Q: The target is a STAS/SEC14 domain-containing protein from Acidobacteriota, possibly just one domain of it.

Its sequence is: MNKDRPYIIKLENREKYLYALVSGKTLTSEIAKMYWDEIAEMCCTLKKSKIMIEKDFVKSVSPPEMLEMGVYLGKILSGKKIAFLDQYKNESINELGKVIARNKGVIMRIFKNTEDAEKWLIGG

The starting design, a 90-residue minibinder, is: GILERFLAEIERFLRTEAIKRHPKHRLVVLFVKENLQKASAKSAALKAEAERTGSPADWSEYEDFFEETVSSMRALPSILRAEIARLERQ

This is the structural model for those sequences.
């Protein structure tokens, strides 16, 4: 296990989806690529097609960086169902990310709480 | 309708000198424009299908998609304009 990450990630193998909590100070496109790669690898290993992710970064990326990240997400997680939560008020930049990811084939929604996110992920 | 008004706002923004000075941000605005055009076409198609079938499920699909599209497009132009205004002050 590599503990030298510039972020903290907690992964939980739940019955019907992979749960991820990612934390750090300032999000960058490089940090985001790293943790999305970890999530994608774990999804492959555990044969999960559904992901719940909670982000805990105070400051998000710029719009050009978000475009880059959404395109990347489409390359590694197209067809996956992702429930997305953010601990902070990054609503507009997260909406941009969702729009890009959806364009690239990721089934993504943003939620304010884990209960609603879980209902959507499982029920469908 | 409202989607056409969002599109007109985006088109006006793309013609500004400020956005032209920031090509990476301009690419984001172009992406948003193209996405809105596709979403508008899909919205029309979903509405036409719901009208054809009369199905409550098809009407719900159309309404959910339309509301989601509107919600996303209310926020995006303002964040992009604010980012450009910030960069122009540097």
């Amino acid at each position: 296990m590599n503990k030298d990450r510039p972020y903290i990630i907690k992964l939980e193998n739940r019955e019907k989806y992979l749960y991820a909590l990612v934390s750090g100070k300032t999000l960058t496109s490089e940090i985001a690529k790293m943790y999305w790669d970890e999530i994608a690898e774990m999804c492959c290993t555990l044969k999960k097609s559904k992901i719940m992710i909670e982000k805990d970064f105070v400051k998000s990326v710029s719009p050009p960086e978000m475009l880059e990240m959404g395109v990347y997400l489409g390359k590694i997680l197209s067809g996956k169902k992702i429930a997305f939560l953010d601990q902070y008020k990054n609503e507009s930049i997260n909406e941009l990310g969702k729009v890009i990811a959806r364009n690239k084939g990721v089934i993504m929604r943003i939620f304010k709480n884990t209960e609603d996110a879980e209902k959507w992920l499982i029920g469908g | 309708g409202i989607l056409e008004r969002f599109l007109a706002e985006i088109e006006r923004f793309l013609r500004t000198e400020a956005i032209k000075r920031h090509p990476k941000h301009r690419l984001v605005v172009l992406f948003v424009k193209e996405n809105l055009q596709k979403a508008s076409a899909k919205s029309a198609a979903l509405k036409a299908e719901a009208e054809r079938t009369g199905s409550p499920a098809d009407w719900s699909e159309y309404e959910d998609f339309f509301e989601e599209t509107v919600s996303s497009m209310r926020a995006l132009p303002s964040i992009l304009r604010a980012e450009i205004a910030r960069l122009e002050r540097q």

Where do they meet?

A: At a mostly helical site, where the target's nonpolar P63, P64, L67, L96, V99 and I100 lie alongside polar S92, E95, K98, R102 and N103. The binder meets it with helix 3, including positions 24 to 35, and helix 4, including 63 to 83. All structures and outcomes here come from computation, not from an assay.

Q: The starting design is the current lead. True or false: H25->M with L27->W is predicted to favor binding.

A: False; it strongly disfavors predicted binding. M25 adds target P63 to its P64 contact and W27 settles against target L67, but binder E68 loses its salt bridge to target R102, and binder L80 leaves P63. Those losses may outweigh the new packing.

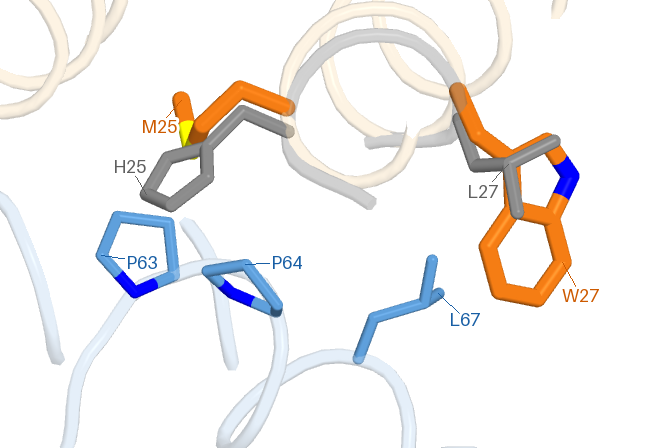
H25->M and L27->W near target P63, P64 and L67, with old side chains gray, new ones orange and target residues blue. In every panel, a dashed line is a polar contact in that particular model; a bond that most other predictions lack is treated as absent in the text.

Q: Would you expect F31->N with L80->N to loosen the hold?

A: Yes, the predicted hold loosens greatly. F31 covers target L67, I100 and N103, and L80 touches target P63. Small, polar asparagines probably cannot replace that packing, though the variant cannot be placed reliably.

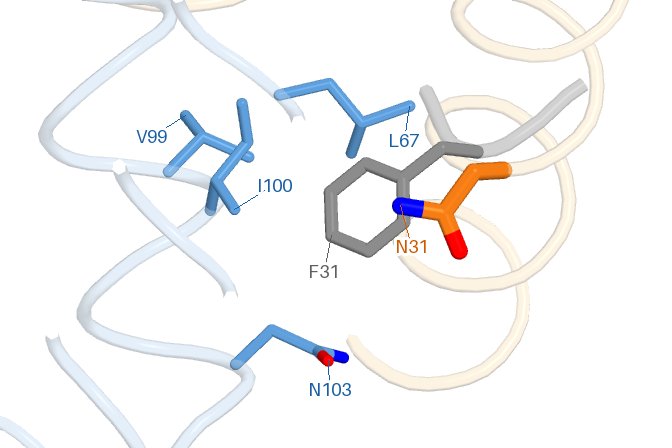
F31->N laid onto the earlier pose, near target L67, V99, I100 and N103.

Q: Would L27->I with V28->Y bind better or worse than the current lead?

A: Far worse, in the prediction. L27 only grazes the target, whereas V28 nestles among its P63, P64, L67 and L96. Tyrosine may be too large there, but no dependable pose confirms it.

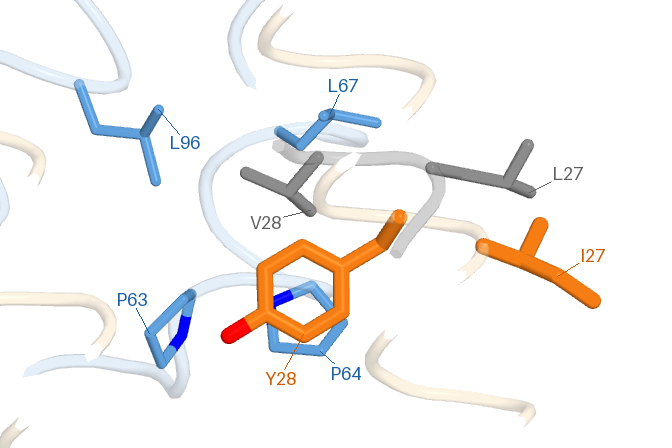
V28->Y and L27->I near target P63, P64, L67 and L96.

Q: Does the binder do better with V28->M and N35->T?

A: No, predicted binding is much worse. Despite new contacts, including a hydrogen bond from T35 to target N103, position 28 loses target P64 and the bridge to target R102 breaks. Methionine may fit less neatly than compact valine.

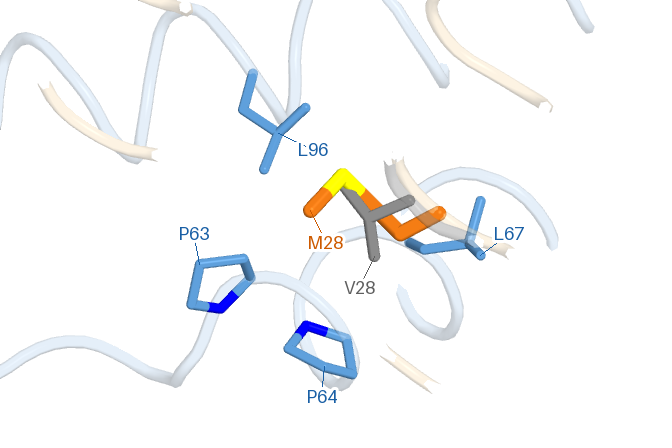
V28->M near target P63, P64, L67 and L96.

Q: Does K24->L with F31->Y sacrifice binding strength?

A: Yes, a great deal of predicted strength. L24 still touches target P64, while the ring at 31 trades packing against target N103 for a hydrogen bond to target K104. These contacts don't explain so large a drop.

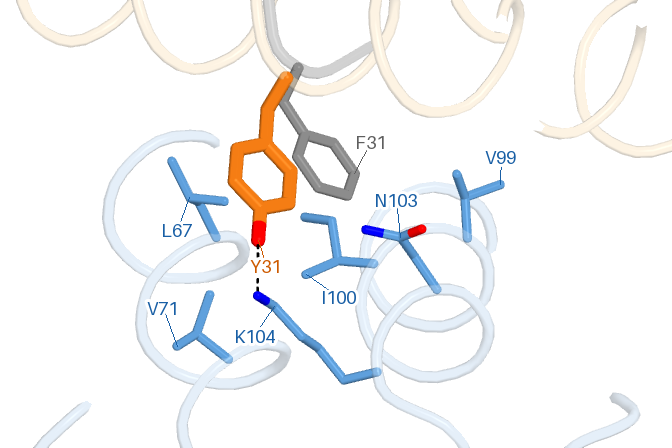
F31->Y near target L67, I100, N103 and K104.

Q: True or false: F13->M with N35->Y would favor binding.

A: True, as modelled, and this becomes the current lead. Position 13, in helix 1, has no lasting target contact. Y35 rests on target V99 as asparagine does, perhaps covering it better with its ring. Binder A75 also gains target S92 while L80 leaves target P63. Neither mutation can be credited alone.

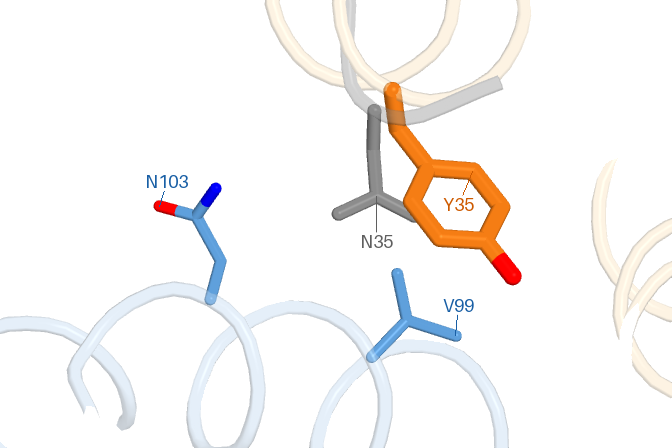
N35->Y near target V99 and N103.

Q: Would you expect E17->P, L27->M and A75->L together to loosen the hold?

A: No, the predicted hold tightens, and all three carry forward. P17, in helix 2, makes no steady contact, and M27 only brushes target L67. L75 keeps alanine's contacts with target S92 and E95, reaches E91 and adds a backbone hydrogen bond to S92. Binder L76 also gains target V99, so fuller packing along helix 4 plausibly helps.

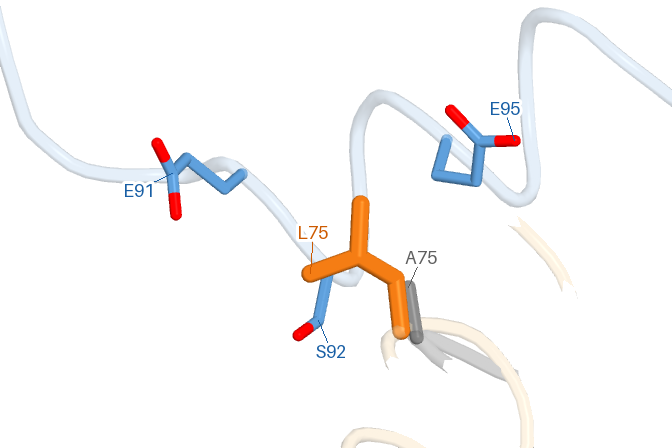
A75->L near target E91, S92 and E95.

Q: Would Y35->R with E83->R bind better or worse?

A: Far worse than the current lead, by prediction, with no trustworthy pose. Y35 and E83 lie against target V99 and P63 respectively, nonpolar surfaces that may accommodate long, positive arginines poorly.

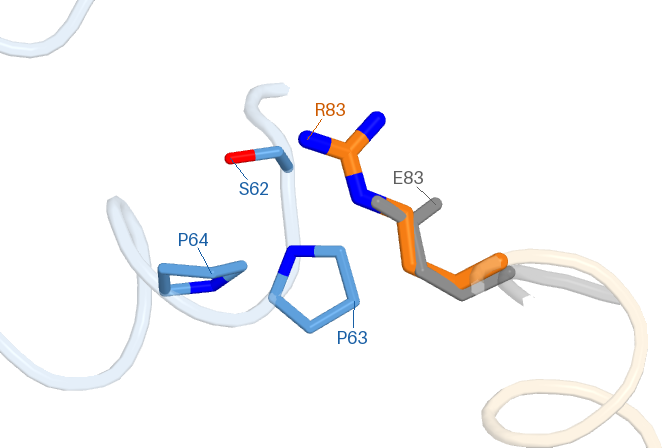
E83->R laid onto the earlier pose, near target S62, P63 and P64.

Q: Does binding improve with M27->S and F31->Y?

A: No, it is predicted to stay about the same, so the current lead stands. Position 27 remains marginal. Y31 hydrogen-bonds to target N103 and the backbone of I100, but salt bridges to the target's E68 and K98 disappear, possibly cancelling the gain.

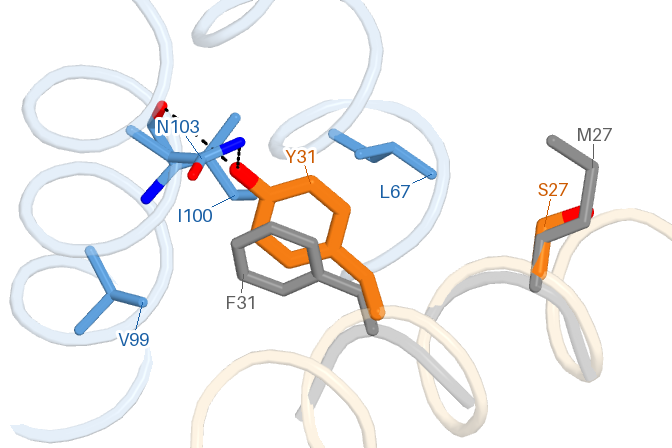
F31->Y and M27->S near target L67, V99, I100 and N103.

Q: Do H25->L, E68->Q and S72->H sacrifice strength?

A: No, computed strength is roughly preserved, but the binder sits differently. Neutral Q68 lacks the bridges to target K98 and R102, and position 72 moves from target E95 to P64. This step says little about the original arrangement and isn't kept.

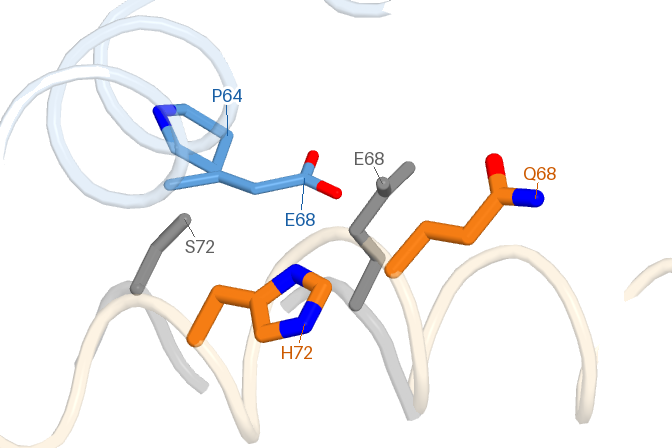
S72->H and E68->Q near target P64 and E68, with the old binder laid onto the new pose.

Q: True or false: E68->Y with E83->D would favor binding.

A: False; predicted binding weakens. D83 still touches target P63. Y68 contacts and hydrogen-bonds to target R102, probably a poor substitute for salt bridges to both K98 and R102. Binder L75 also loses its hydrogen bond.

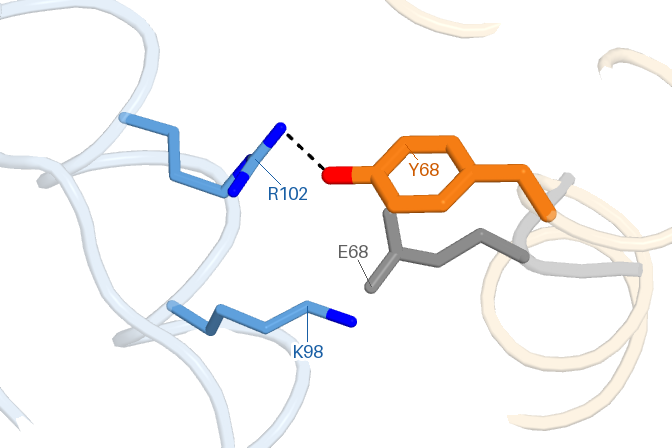
E68->Y near target K98 and R102.

Q: Would you expect H25->A, F31->L and E68->R to loosen the hold?

A: No, the modelled hold is about unchanged, and the current lead stays. A25 and R68 lack steady contacts, while L31 moves to target P63, S92, I93 and L96. This different pose may compensate for the lost bridges.

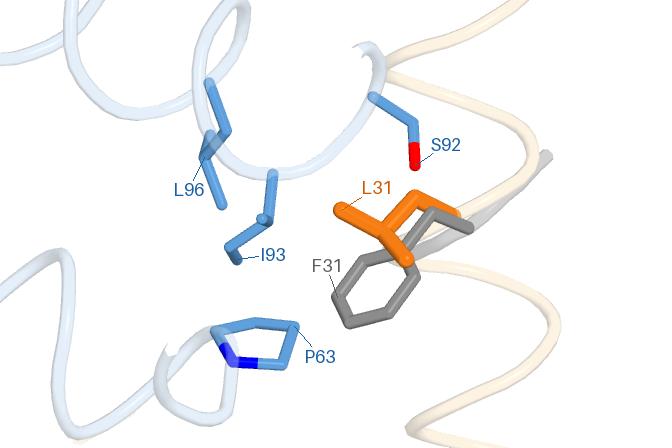
F31->L near target P63, S92, I93 and L96, with the old binder laid onto the new pose.

Q: Would K24->W with F31->M bind better or worse?

A: Much worse, the prediction says. W24 gives up lysine's bridge to target E68 and only skims P64, while M31 contacts target L67 in place of V99. The binder shifts and its V28 and L76 each lose some packing, suggesting a poorer overall fit.

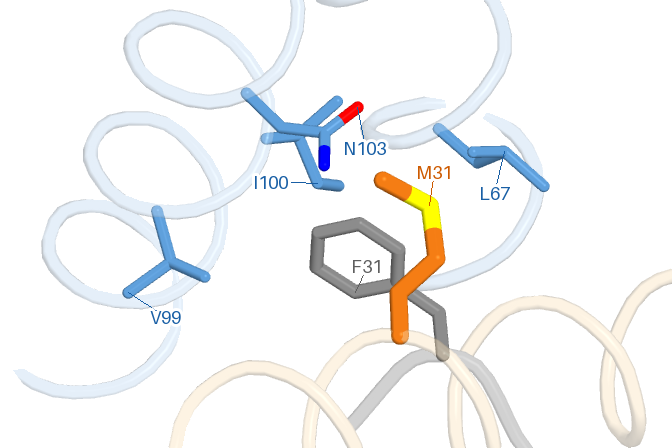
F31->M near target L67, V99, I100 and N103.

Q: Does the binder bind better with E63->R?

A: No, about the same is predicted, and it isn't kept. Neither side chain steadily touches the target, which may be why the charge reversal is tolerated, although binder K24 loses its salt bridge.

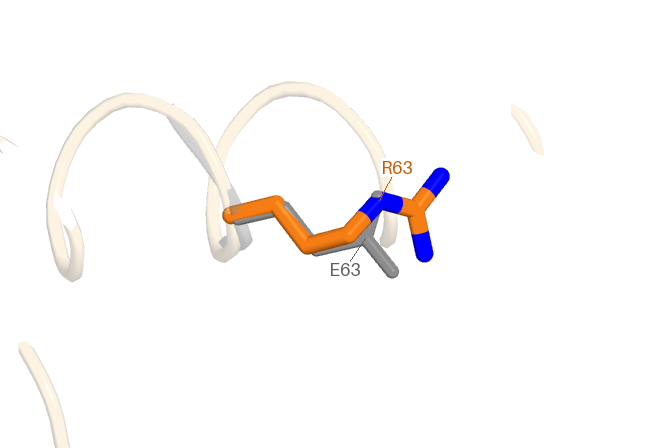
E63->R, with no target residue close enough to draw.

Q: Does V28->F with Y35->I sacrifice strength?

A: Yes, predicted strength falls sharply. I35 keeps target V99 and adds N103, but binder F28 and K24 both lose target P64, and the bridge to target K98 goes. Bulk at 28 is again a suspect.

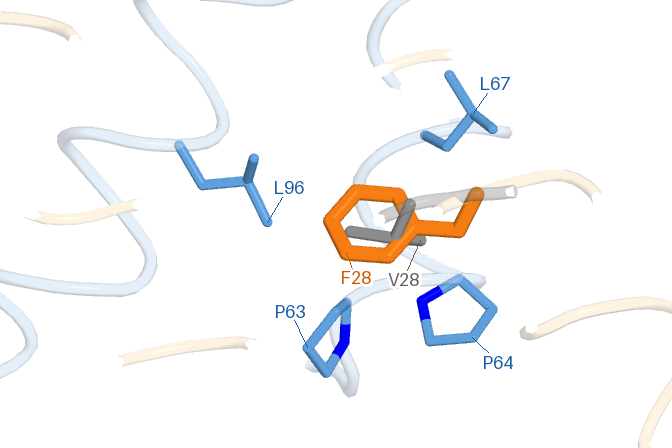
V28->F near target P63, P64, L67 and L96.

Q: True or false: S78->K would favor binding.

A: False; predicted binding is essentially unaffected, leaving the current lead in place. Serine and lysine both merely graze target S92, so the added charge apparently finds no partner.

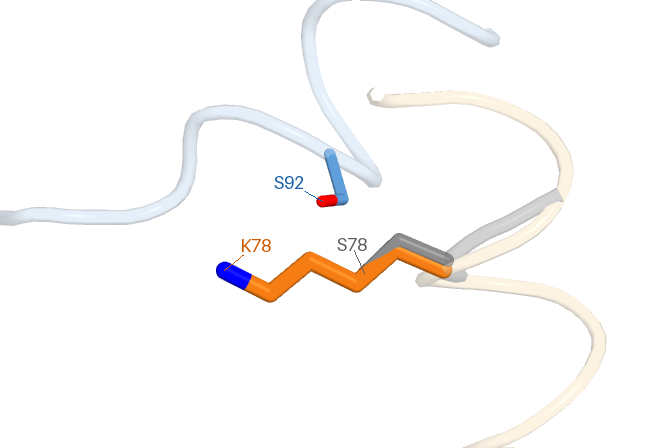
S78->K near target S92.

Q: Would you expect S71->Y to loosen the hold?

A: No, the expected hold is much the same, and the mutation isn't kept. Unlike serine, Y71 reaches target E95, and binder S78 gains a hydrogen bond to target S92. Extra contact evidently need not help.

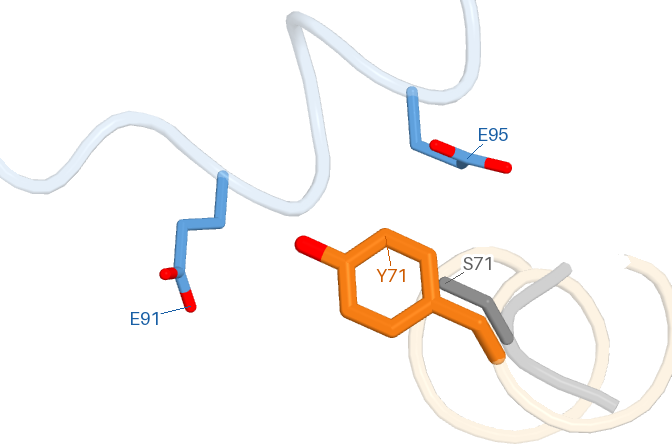
S71->Y near target E91 and E95.

Q: Would P77->L bind better or worse than the current lead?

A: Better, as predicted, and it carries forward. Neither residue steadily contacts the target. Binder S72 gains packing against target E95, while contacts with target K98, V99 and I93 are lost, which doesn't explain the improvement. Proline lacks the backbone hydrogen that helices use for bonding, so leucine may steady helix 4.

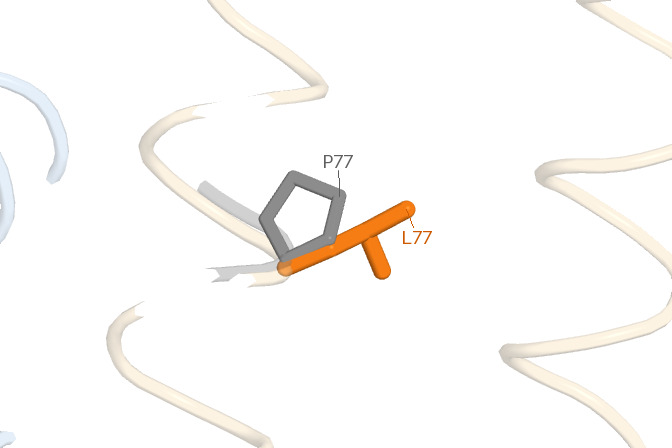
P77->L, with no target residue close enough to draw.

Q: Which design is best overall?

A: That one, carrying F13->M, E17->P, L27->M, N35->Y, A75->L and P77->L. It is predicted to bind far better than the start, with a confidently modelled interface.

Its sequence is: GILERFLAEIERMLRTPAIKRHPKHRMVVLFVKEYLQKASAKSAALKAEAERTGSPADWSEYEDFFEETVSSMRLLLSILRAEIARLERQ

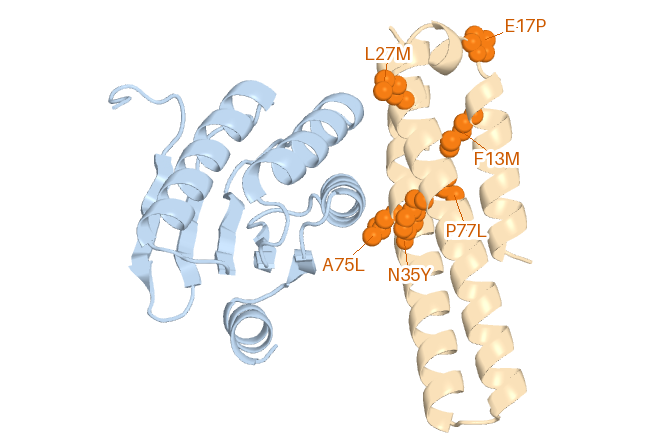
The final complex, with the target pale blue, the binder pale orange and side chains that differ from the start as orange spheres.

Q: What does this target want from a binder?

A: On helix 3, the predictions favor compact V28 among target P63, P64, L67 and L96, with binder K24 and H25 against P64. They also favor rings at 31 and 35, over target V99, I100 and N103.

On helix 4, they favor acidic E68 facing target R102, S72 hydrogen-bonding to target E95, and nonpolar L75, L76 and I79 along target S92, E95 and L96. Binder E83 rests against target P63, and leucine beats proline at 77, the only gain isolated by a single mutation.

They argue against larger residues at 28, asparagines at 31 and 80, and arginines at 35 and 83, though each warning comes from paired mutations.